# Reshaping a Minibinder Against Cas2

The starting design is a helical minibinder of 83 residues that lies across the strands and neighbouring loops of its target, the bacterial CRISPR-associated endoribonuclease Cas2. Every structure and binding outcome here is computed, and none is measured in a laboratory.

Target sequence: MKKTRFSDYAVVYDITDDLERARVDKVLKGFGFRIQKSVFECRLDRKNRDELIKKLNALNIQTGFIKIYRLEYSYKSNIIGVKDTDDIDDGYVFVV

Starting design: SDADVARLRGMPDEKILVAIVQFGFKARRTGSPELARVVAEQFALYNQMKANPDGKLTEAQGRRLVDLIHRANEILREIAEAQ

This is the structural model for those sequences.
Amino acid sequence: MKKTRFSDYAVVYDITDDLERARVDKVLKGFGFRIQKSVFECRLDRKNRDELIKKLNALNIQTGFIKIYRLEYSYKSNIIGVKDTDDIDDGYVFVV
Amino acid sequence: SDADVARLRGMPDEKILVAIVQFGFKARRTGSPELARVVAEQFALYNQMKANPDGKLTEAQGRRLVDLIHRANEILREIAEAQ
């Protein structure tokens, strides 16, 4: 038995088929809340994160992608166009 | 700067969106109302970009978004220095 640890995630998707997109929306509403068109924020422990990923994979999306990013607590900025240049993909945890 | 604007205008949409989402998370985490207002305008510009005929930031939109990004980082730096 371990203490539950939560992290905050952004789920970003770009899906062209309306039916597929609606199915993704429905799954995500069970885990978090919409903060912008095609973006949800979810506060999840490891078990619920794995369950979300499992449910999203089961949708078998064919007309786009889903990316899950772990949100940072750090005040250290990661700004567009700053020195860290180039490794924007380092931020995502899962791509469907 | 002109280089920052050119880089931003050449970025994939989802990279721009994720950057704004990160600033929004930091606004809620820090409780800064000024940062929240800056982030609200960043989202508005993103949505204007998506509504443009070519789906890209105009020069003016890009310059404003770069300015807002710089302001967001300034606010975060000030918060960090107060710790």
């Amino acid at each position: 038995m371990k203490k539950t640890r939560f992290s905050d995630y952004a789920v970003v998707y770009d899906i062209t088929d309306d039916l597929e997109r609606a199915r993704v929306d429905k799954v995500l509403k069970g885990f978090g809340f919409r903060i912008q068109k095609s973006v949800f924020e979810c506060r999840l422990d490891r078990k619920n994160r794995d369950e979300l990923i499992k449910k999203l994979n089961a949708l078998n999306i064919q007309t786009g992608f889903i990316k899950i990013y772990r949100l940072e607590y750090s005040y250290k900025s990661n700004i567009i166009g700053v020195k860290d240049t180039d490794d924007i993909d380092d931020g995502y945890v899962f791509v469907v | 700067s002109d280089a920052d604007v050119a880089r931003l205008r050449g970025m994939p949409d989802e990279k721009i969106l994720v950057a704004i989402v990160q600033f929004g998370f930091k606004a809620r985490r820090t409780g800064s109302p000024e940062l929240a207002r800056v982030v609200a305008e960043q989202f508005a510009l993103y949505n204007q970009m998506k509504a443009n005929p070519d789906g890209k930031l105009t020069e003016a939109q890009g310059r404003r978004l770069v300015d807002l990004i710089h302001r967001a980082n300034e606010i975060l730096r000030e918060i960090a220095e107060a710790q």

The binder's helix 2 makes most of the contact. Its Leu17, Val18 and Val21 cover a hydrophobic patch formed by target Ile35, Val39 and Tyr69. On either side, binder Glu14 and Arg28 form salt bridges with target Lys67 and Glu41. Helix 3 meets target Gln36, while helices 1 and 4 reach the target loop running from Tyr75 to Gly81. Each step makes replacements in the best design so far, the incumbent.

## Step 1: F25Y and N73D

Binder Phe25, on helix 2, rests against target Asp8, Leu71, Glu72 and Tyr73. Binder Asn73, on helix 4, touches target Ile79. What binding outcome should we expect from F25Y and N73D?

Prediction: Binding likely improves on the start, and this variant becomes the incumbent.

Binder Tyr25 keeps the ring's contacts, reaches target Glu41 and hydrogen-bonds to target Asp8. Binder Asp73 lies against target Ser77 and Asn78. A hydroxyl donor suits a nearby carboxylate, which may explain the gain, though the two replacements are not separated.

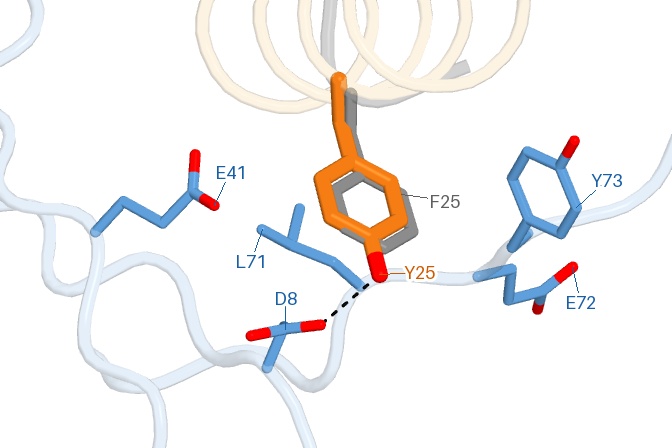
F25Y, with the old side chain gray, the new one orange, and target Asp8, Glu41, Leu71, Glu72 and Tyr73 blue. Each close-up shows one of several predicted models, with close polar atoms joined by dashes; only those that persist from model to model count as bonds in the text.

## Step 2: R7Q and A80L

On helix 1, binder Arg7 touches target Gly81; on helix 4, Ala80 touches target Tyr75. With R7Q and A80L, does the binder become less sticky?

Prediction: No, it should be about equally sticky, so the incumbent stays.

Binder Gln7 contacts target Ile80 and hydrogen-bonds to the target backbone at Gly81, while Leu80 stays on target Tyr75. The new bond may merely replace one made with water.

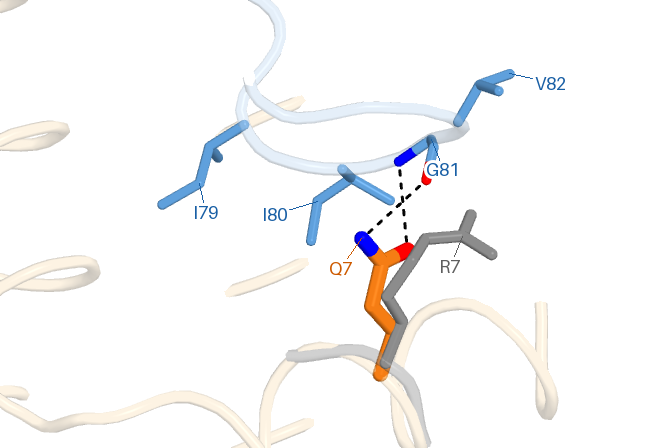
R7Q beside target Ile79, Ile80, Gly81 and Val82.

## Step 3: K15L and R29L

In helix 2, binder Lys15 has no steady partner. Binder Arg29 forms a salt bridge with target Asp8 and touches target Tyr73, but sits near the target's positive Arg43. Does the K15L and R29L variant bind more tightly than the incumbent?

Prediction: No, it is modelled as binding about as tightly, and is set aside.

Binder Leu15 only grazes target Tyr69 and Ile79. Binder Leu29 retains target Tyr73, which binder Tyr25 loses. Removing an attraction and a repulsion together may roughly cancel.

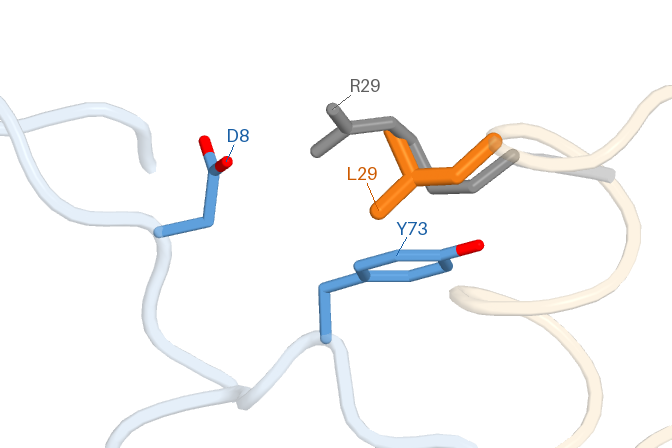
R29L with target Asp8 and Tyr73.

## Step 4: E14R, K26R and F43Y

Binder Glu14 lies against target Phe65 and pairs with target Lys67. Binder Lys26 skims the target loop around Ser74, and Phe43, on helix 3, rests on target Gln36. After E14R, K26R and F43Y, is binding more or less avid?

Prediction: Apparently neither; computed binding looks unchanged, and the incumbent remains.

Binder Arg14 keeps its packing and faces a like charge in target Lys67, perhaps offset by a hydrogen bond to target Tyr69 and a salt bridge to target Asp90. Binder Arg26 bonds to the target backbone at Glu72, and Tyr43 still meets target Gln36.

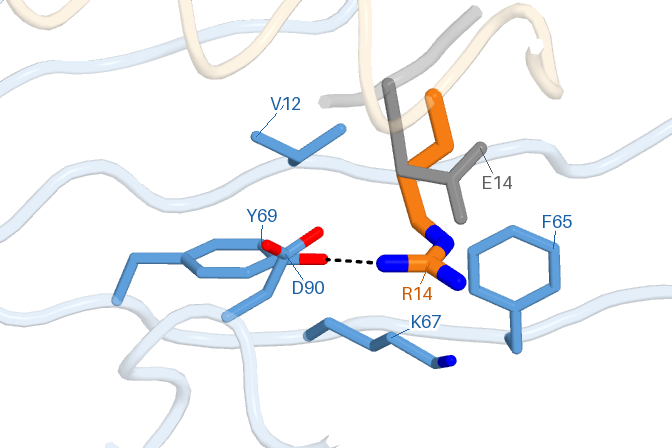
E14R among target Phe65, Lys67, Tyr69 and Asp90.

## Step 5: Y25M and R29S

Binder Tyr25 and Arg29 both engage target Asp8 and Tyr73. Is it true, as a colleague might suggest, that Y25M with R29S binds more poorly?

Prediction: Yes, weaker binding is expected, and neither replacement is kept.

Binder Met25 touches target Asp8, Leu71 and Tyr73 without a hydrogen bond, and Ser29 finds no lasting partner. The pose shifts, moving binder Val21 from target Val39 to Leu71. Since step 3 tolerates losing the arginine, the missing tyrosine is the likelier cause.

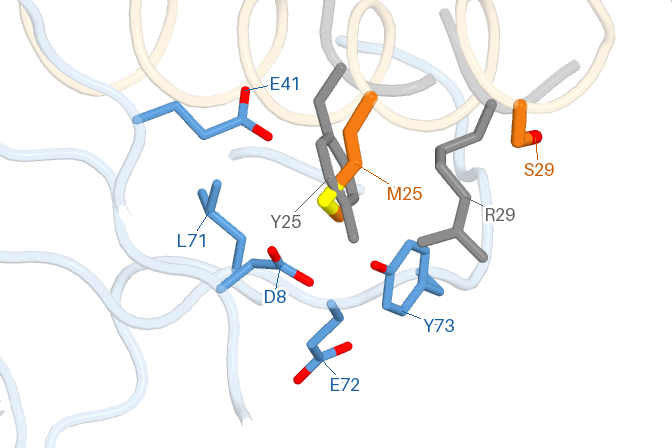
Y25M and R29S near target Asp8, Leu71 and Tyr73.

## Step 6: E14D and V21L

Binder Glu14 contacts target Phe65 and Lys67, while Val21, midway along helix 2, nestles against target Ile35 and Val39. How should E14D and V21L compare with the incumbent?

Prediction: Binding is likely impaired, so the variant is dropped.

Binder Asp14 retains only the salt bridge, and Leu21 loses target Ile35. Binder Leu17 moves from target Val39 to Val12. Leucine may fit poorly where compact valine sits, although this pair cannot settle the blame.

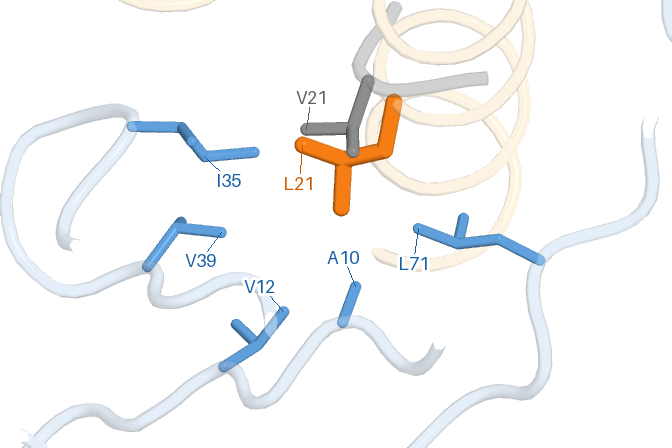
V21L facing target Val12, Ile35, Val39 and Leu71.

## Step 7: L76H and I79V

Binder Leu76 and Ile79, both on helix 4, lean on target Tyr75. Do L76H and I79V make the binder less sticky?

Prediction: No, predicted stickiness is similar, and the incumbent holds.

Binder His76 meets target Tyr73 instead, and binder Val79 and Ala80 let go of target Tyr75. New contacts from binder Met11 and Val66 to target Ile79 and Ile80 may compensate.

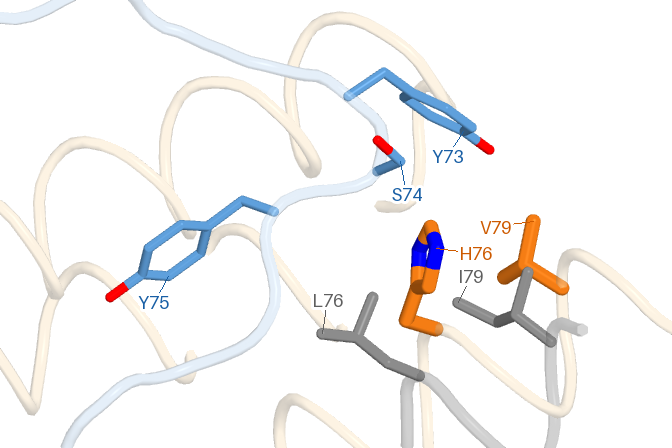
L76H and I79V alongside target Tyr73, Ser74 and Tyr75.

## Step 8: R7T, Q22M and R77Q

Binder Gln22, on helix 2, touches target Leu71 and hydrogen-bonds to the target backbone at Arg70 and Glu72. Binder Arg7 meets target Gly81, and binder Arg77 brushes target Tyr75. Do R7T, Q22M and R77Q give tighter binding?

Prediction: No, binding is expected to be about as tight, and nothing carries forward.

Binder Thr7 and Gln77 have no stable contacts, while Met22 lies against target Leu71 and Tyr75. Hydrophobic contact plausibly makes up for the lost hydrogen bonds.

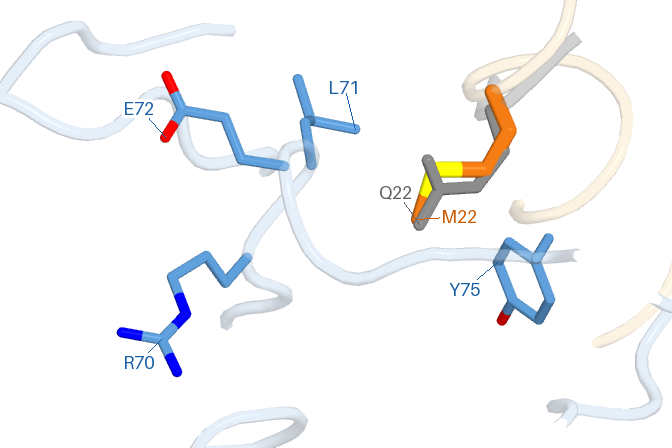
Q22M with target Arg70, Leu71, Glu72 and Tyr75.

## Step 9: R28L and R29S

Binder Arg28 and Arg29, neighbours on helix 2, pair with target Glu41 and Asp8 respectively. After R28L and R29S, does the binder hold on more or less avidly?

Prediction: Far less avidly, the computation suggests, and the variant is discarded.

The binder can no longer be placed reliably, so no new contacts can be read. Given the tolerance at position 29 in step 3, the Arg28 salt bridge seems the more important loss, though removing both charges from this acidic patch may compound the harm.

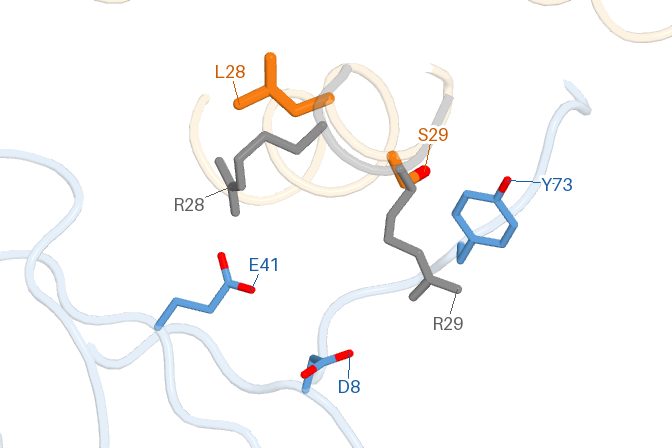
R28L and R29S laid onto the earlier design's pose, with target Asp8, Glu41 and Tyr73.

## Step 10: L76Y and R77H

On helix 4, binder Leu76 rests on target Tyr75, which binder Arg77 scarcely reaches. Would a colleague be justified in expecting poorer binding from L76Y and R77H?

Prediction: No, modelled binding is comparable, and the incumbent stands.

Binder Tyr76 contacts target Tyr73 and hydrogen-bonds to its backbone, while His77 has no steady partner. Target Tyr75 trades binder Ala80 for Gln22 and Lys26. This loop seems to accept several arrangements equally well.

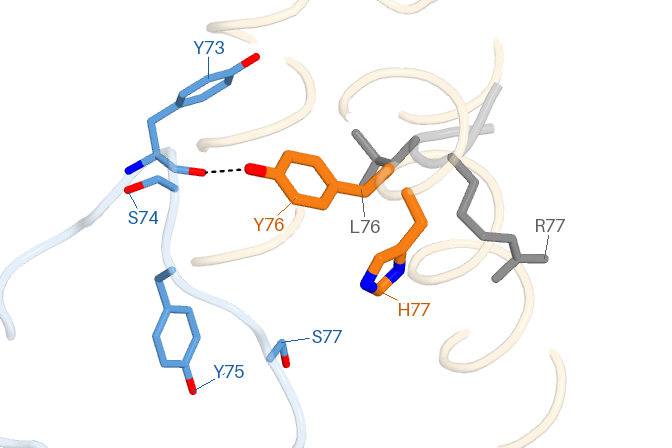
L76Y and R77H near target Tyr73, Ser74, Tyr75 and Ser77.

## Step 11: T30S and I69V

Binder Thr30, on helix 2, touches target Tyr73 and Tyr75; binder Ile69, on helix 4, touches target Ile80. What outcome is expected from trimming both with T30S and I69V?

Prediction: Binding is likely comparable, leaving the incumbent in place.

Binder Ser30 loses both tyrosines, Val69 meets target Ile79 and Ile80, and binder Glu14 slips off target Phe65. Neither deleted methyl group appears essential.

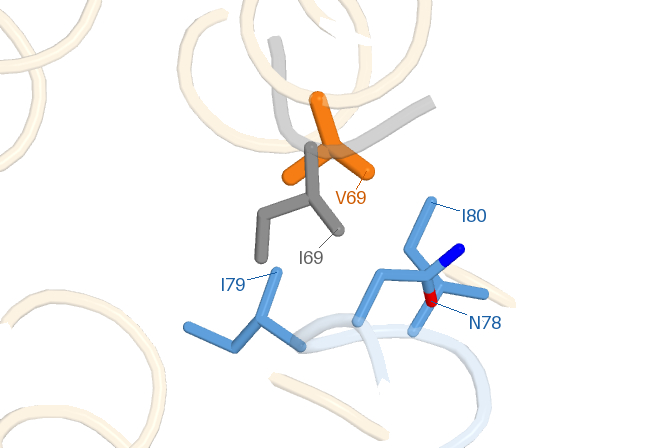
I69V beside target Asn78, Ile79 and Ile80.

## Step 12: E14D, F23L and R29S

Along helix 2, binder Glu14 engages target Phe65 and Lys67, Phe23 has no regular target contact, and Arg29 pairs with target Asp8 near target Arg43. With E14D, F23L and R29S, is the binder less sticky?

Prediction: No, it is predicted to be stickier, and all three replacements enter the incumbent.

Binder Asp14 keeps both partners, Leu23 and Ser29 make no persistent contact, and Ala80 leaves target Tyr75. These contacts do not explain the gain. Still, E14D and R29S evidently can be accommodated, which points suspicion at their companions in steps 5, 6 and 9.

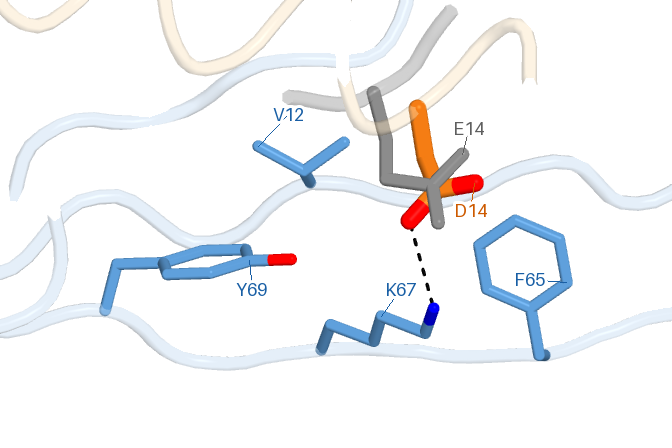
E14D with target Val12, Phe65, Lys67 and Tyr69.

## Step 13: D14G, K26S and Q83V

Binder Asp14 holds target Phe65 and Lys67, Lys26 now hydrogen-bonds to the target backbone at Ser74, and the binder's terminal Gln83 is unengaged. Does the variant with D14G, K26S and Q83V bind more tightly?

Prediction: No, it is expected to bind less tightly and is not kept.

Binder Gly14 loses both partners, Ser26 touches target Tyr73, and Val83 grazes target Tyr75. Glycine leaves its patch uncovered and tends to destabilize helices, a plausible but unisolated cause.

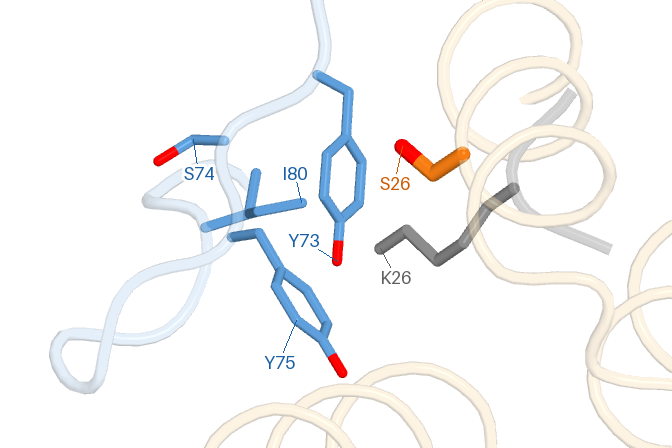
K26S near target Tyr73, Ser74, Tyr75 and Ile80.

## Step 14: Y46R and Q83N

Binder Tyr46, on helix 3, just brushes target Gln36, and binder Gln83 has no settled partner. After Y46R and Q83N, is binding more or less avid?

Prediction: Less avid, as modelled, so the incumbent continues.

Binder Asn83 hydrogen-bonds to target Tyr75, but the pose shifts and binder Asn47 loses its bond to target Gln36. Binder Arg46 skims target Lys37, where another positive charge may be unwelcome.

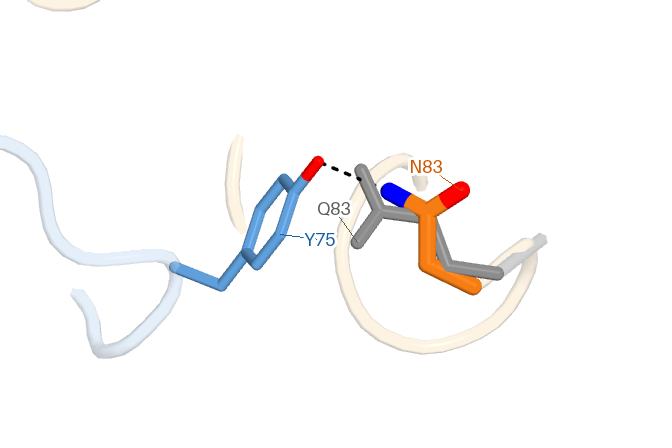
Q83N and target Tyr75, with the old binder laid onto the new pose.

## Step 15: V18I and Q22R

Binder Val18 sits on target Tyr69, while Gln22 touches target Leu71 and bonds to the target backbone at Arg70. Suppose a colleague thinks V18I and Q22R bind more poorly: is that so?

Prediction: No, stronger binding is computed, making this the incumbent.

Binder Ile18 stays on target Tyr69, and Arg22 keeps the backbone bond but loses target Leu71. Isoleucine may cover the aromatic ring more fully, but no new partner explains the gain, and either replacement could be responsible.

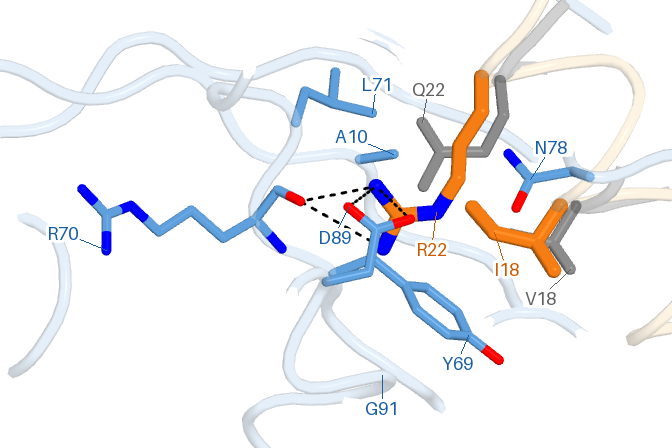
V18I and Q22R among target Tyr69, Arg70, Leu71 and Asp89.

## Step 16: Y25V and K26L

Binder Tyr25 hydrogen-bonds to target Asp8 and touches target Leu71; binder Lys26 now lies along target Tyr75. What should we expect from Y25V and K26L?

Prediction: Binding is likely impaired, and the incumbent is retained.

Binder Leu26 preserves the contact with target Tyr75, but Val25 reaches only target Leu71. As in step 5, losing the ring and its hydrogen bond is the probable cost.

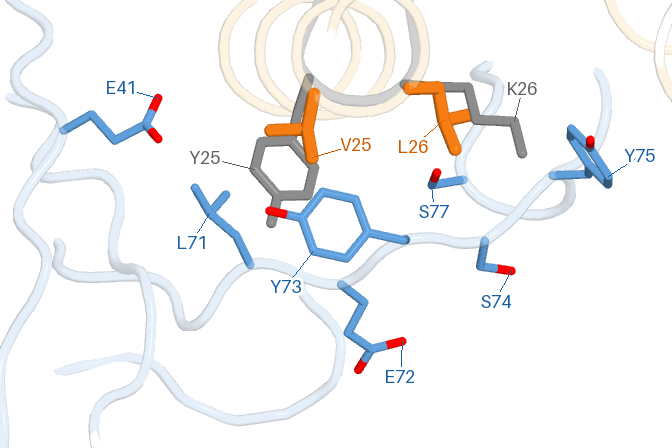
Y25V and K26L with target Glu41, Leu71, Tyr73 and Tyr75.

## Step 17: K50V and I69T

Binder Lys50, on helix 3, forms a salt bridge with the target's Asp14, and binder Ile69 contacts target Ile79 and Ile80. Do K50V and I69T tighten binding?

Prediction: No, computed binding is about as tight, and neither is adopted.

Binder Val50 hardly reaches target Lys37, while Thr69 keeps both isoleucines and adds target Asn78. The salt bridge seems dispensable, unless the added contact masks its loss.

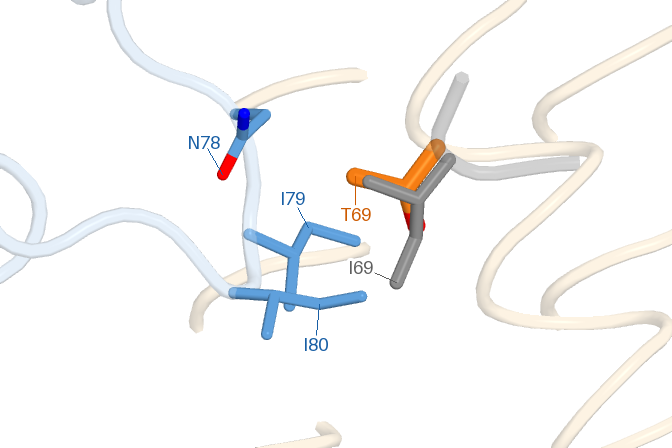
I69T against target Asn78, Ile79 and Ile80.

## Step 18: L8A, L17T and Y46R

Binder Leu8, on helix 1, touches target Ile80, Leu17 covers target Val39, and Tyr46 grazes target Gln36. After L8A, L17T and Y46R, does the binder attach more or less avidly?

Prediction: It is expected to attach less avidly, so the incumbent stays.

Binder Ala8 loses contact, Thr17 turns to target Val12, and Val21 also leaves target Val39. Binder Arg46 bonds to the target backbone at Lys37, and Arg22 to target Ser74. These bonds apparently cannot repay the lost hydrophobic packing, though Y46R, shared with step 14, may itself contribute.

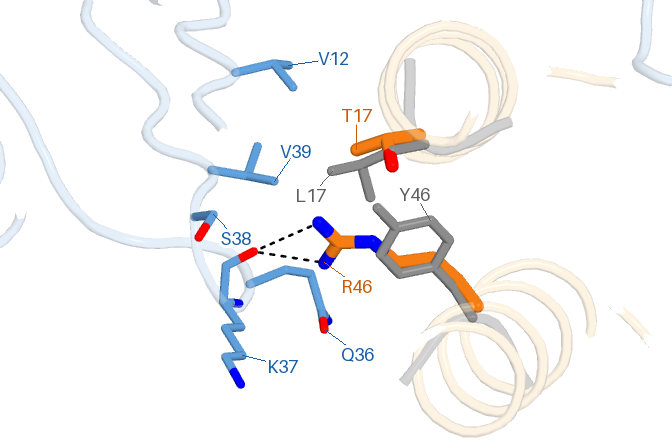
L17T and Y46R near target Val12, Gln36, Lys37 and Val39.

## What Cas2 wants from a binder

The best design is the incumbent from step 15. It carries E14D, V18I, Q22R, F23L, F25Y, R29S and N73D, and is predicted to bind far better than the start, with a confidently modelled interface.

Final design: SDADVARLRGMPDDKILIAIVRLGYKARSTGSPELARVVAEQFALYNQMKANPDGKLTEAQGRRLVDLIHRADEILREIAEAQ

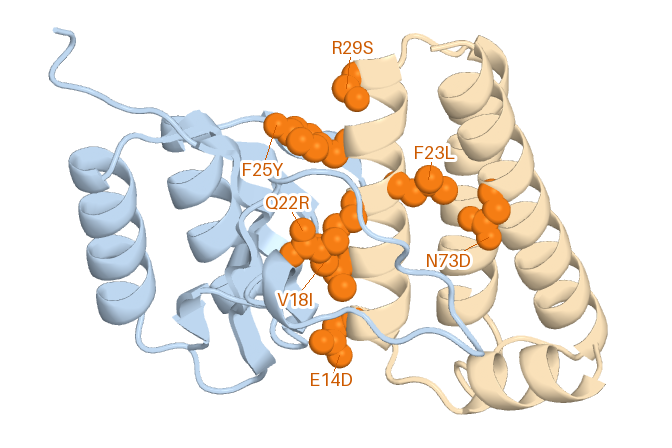
The whole final complex, with the target pale blue, the binder pale orange and side chains that differ from the start as orange spheres.

The predictions favor an interface carried by binder helix 2. Its hydrophobic centre places Leu17 and compact Val21 over target Val39 and Ile35, and Ile18 on target Tyr69. Polar anchors flank it. At one end, binder Asp14 reaches target Phe65 and Lys67. At the other, binder Tyr25 hydrogen-bonds to target Asp8, and Arg28 pairs with target Glu41. Between them, binder Arg22 bonds to the target backbone, although methionine is tolerated there.

Around this helix, the favored design keeps binder Phe43 and Asn47 on target Gln36, and binder Leu8 and Ile69 on target Ile80. Binder positions 7 and 29 and much of helix 4 accept varied side chains, and extra hydrogen bonds at the edges bring no reliable predicted gain.

The predictions disfavor variants that remove the binder's tyrosine at 25, enlarge 21, put glycine at 14 or arginine at 46, or shrink the leucines at 8 and 17. The largest predicted loss comes from removing the arginines at 28 and 29 together. Because replacements always come in groups, each preference for a single position remains an inference.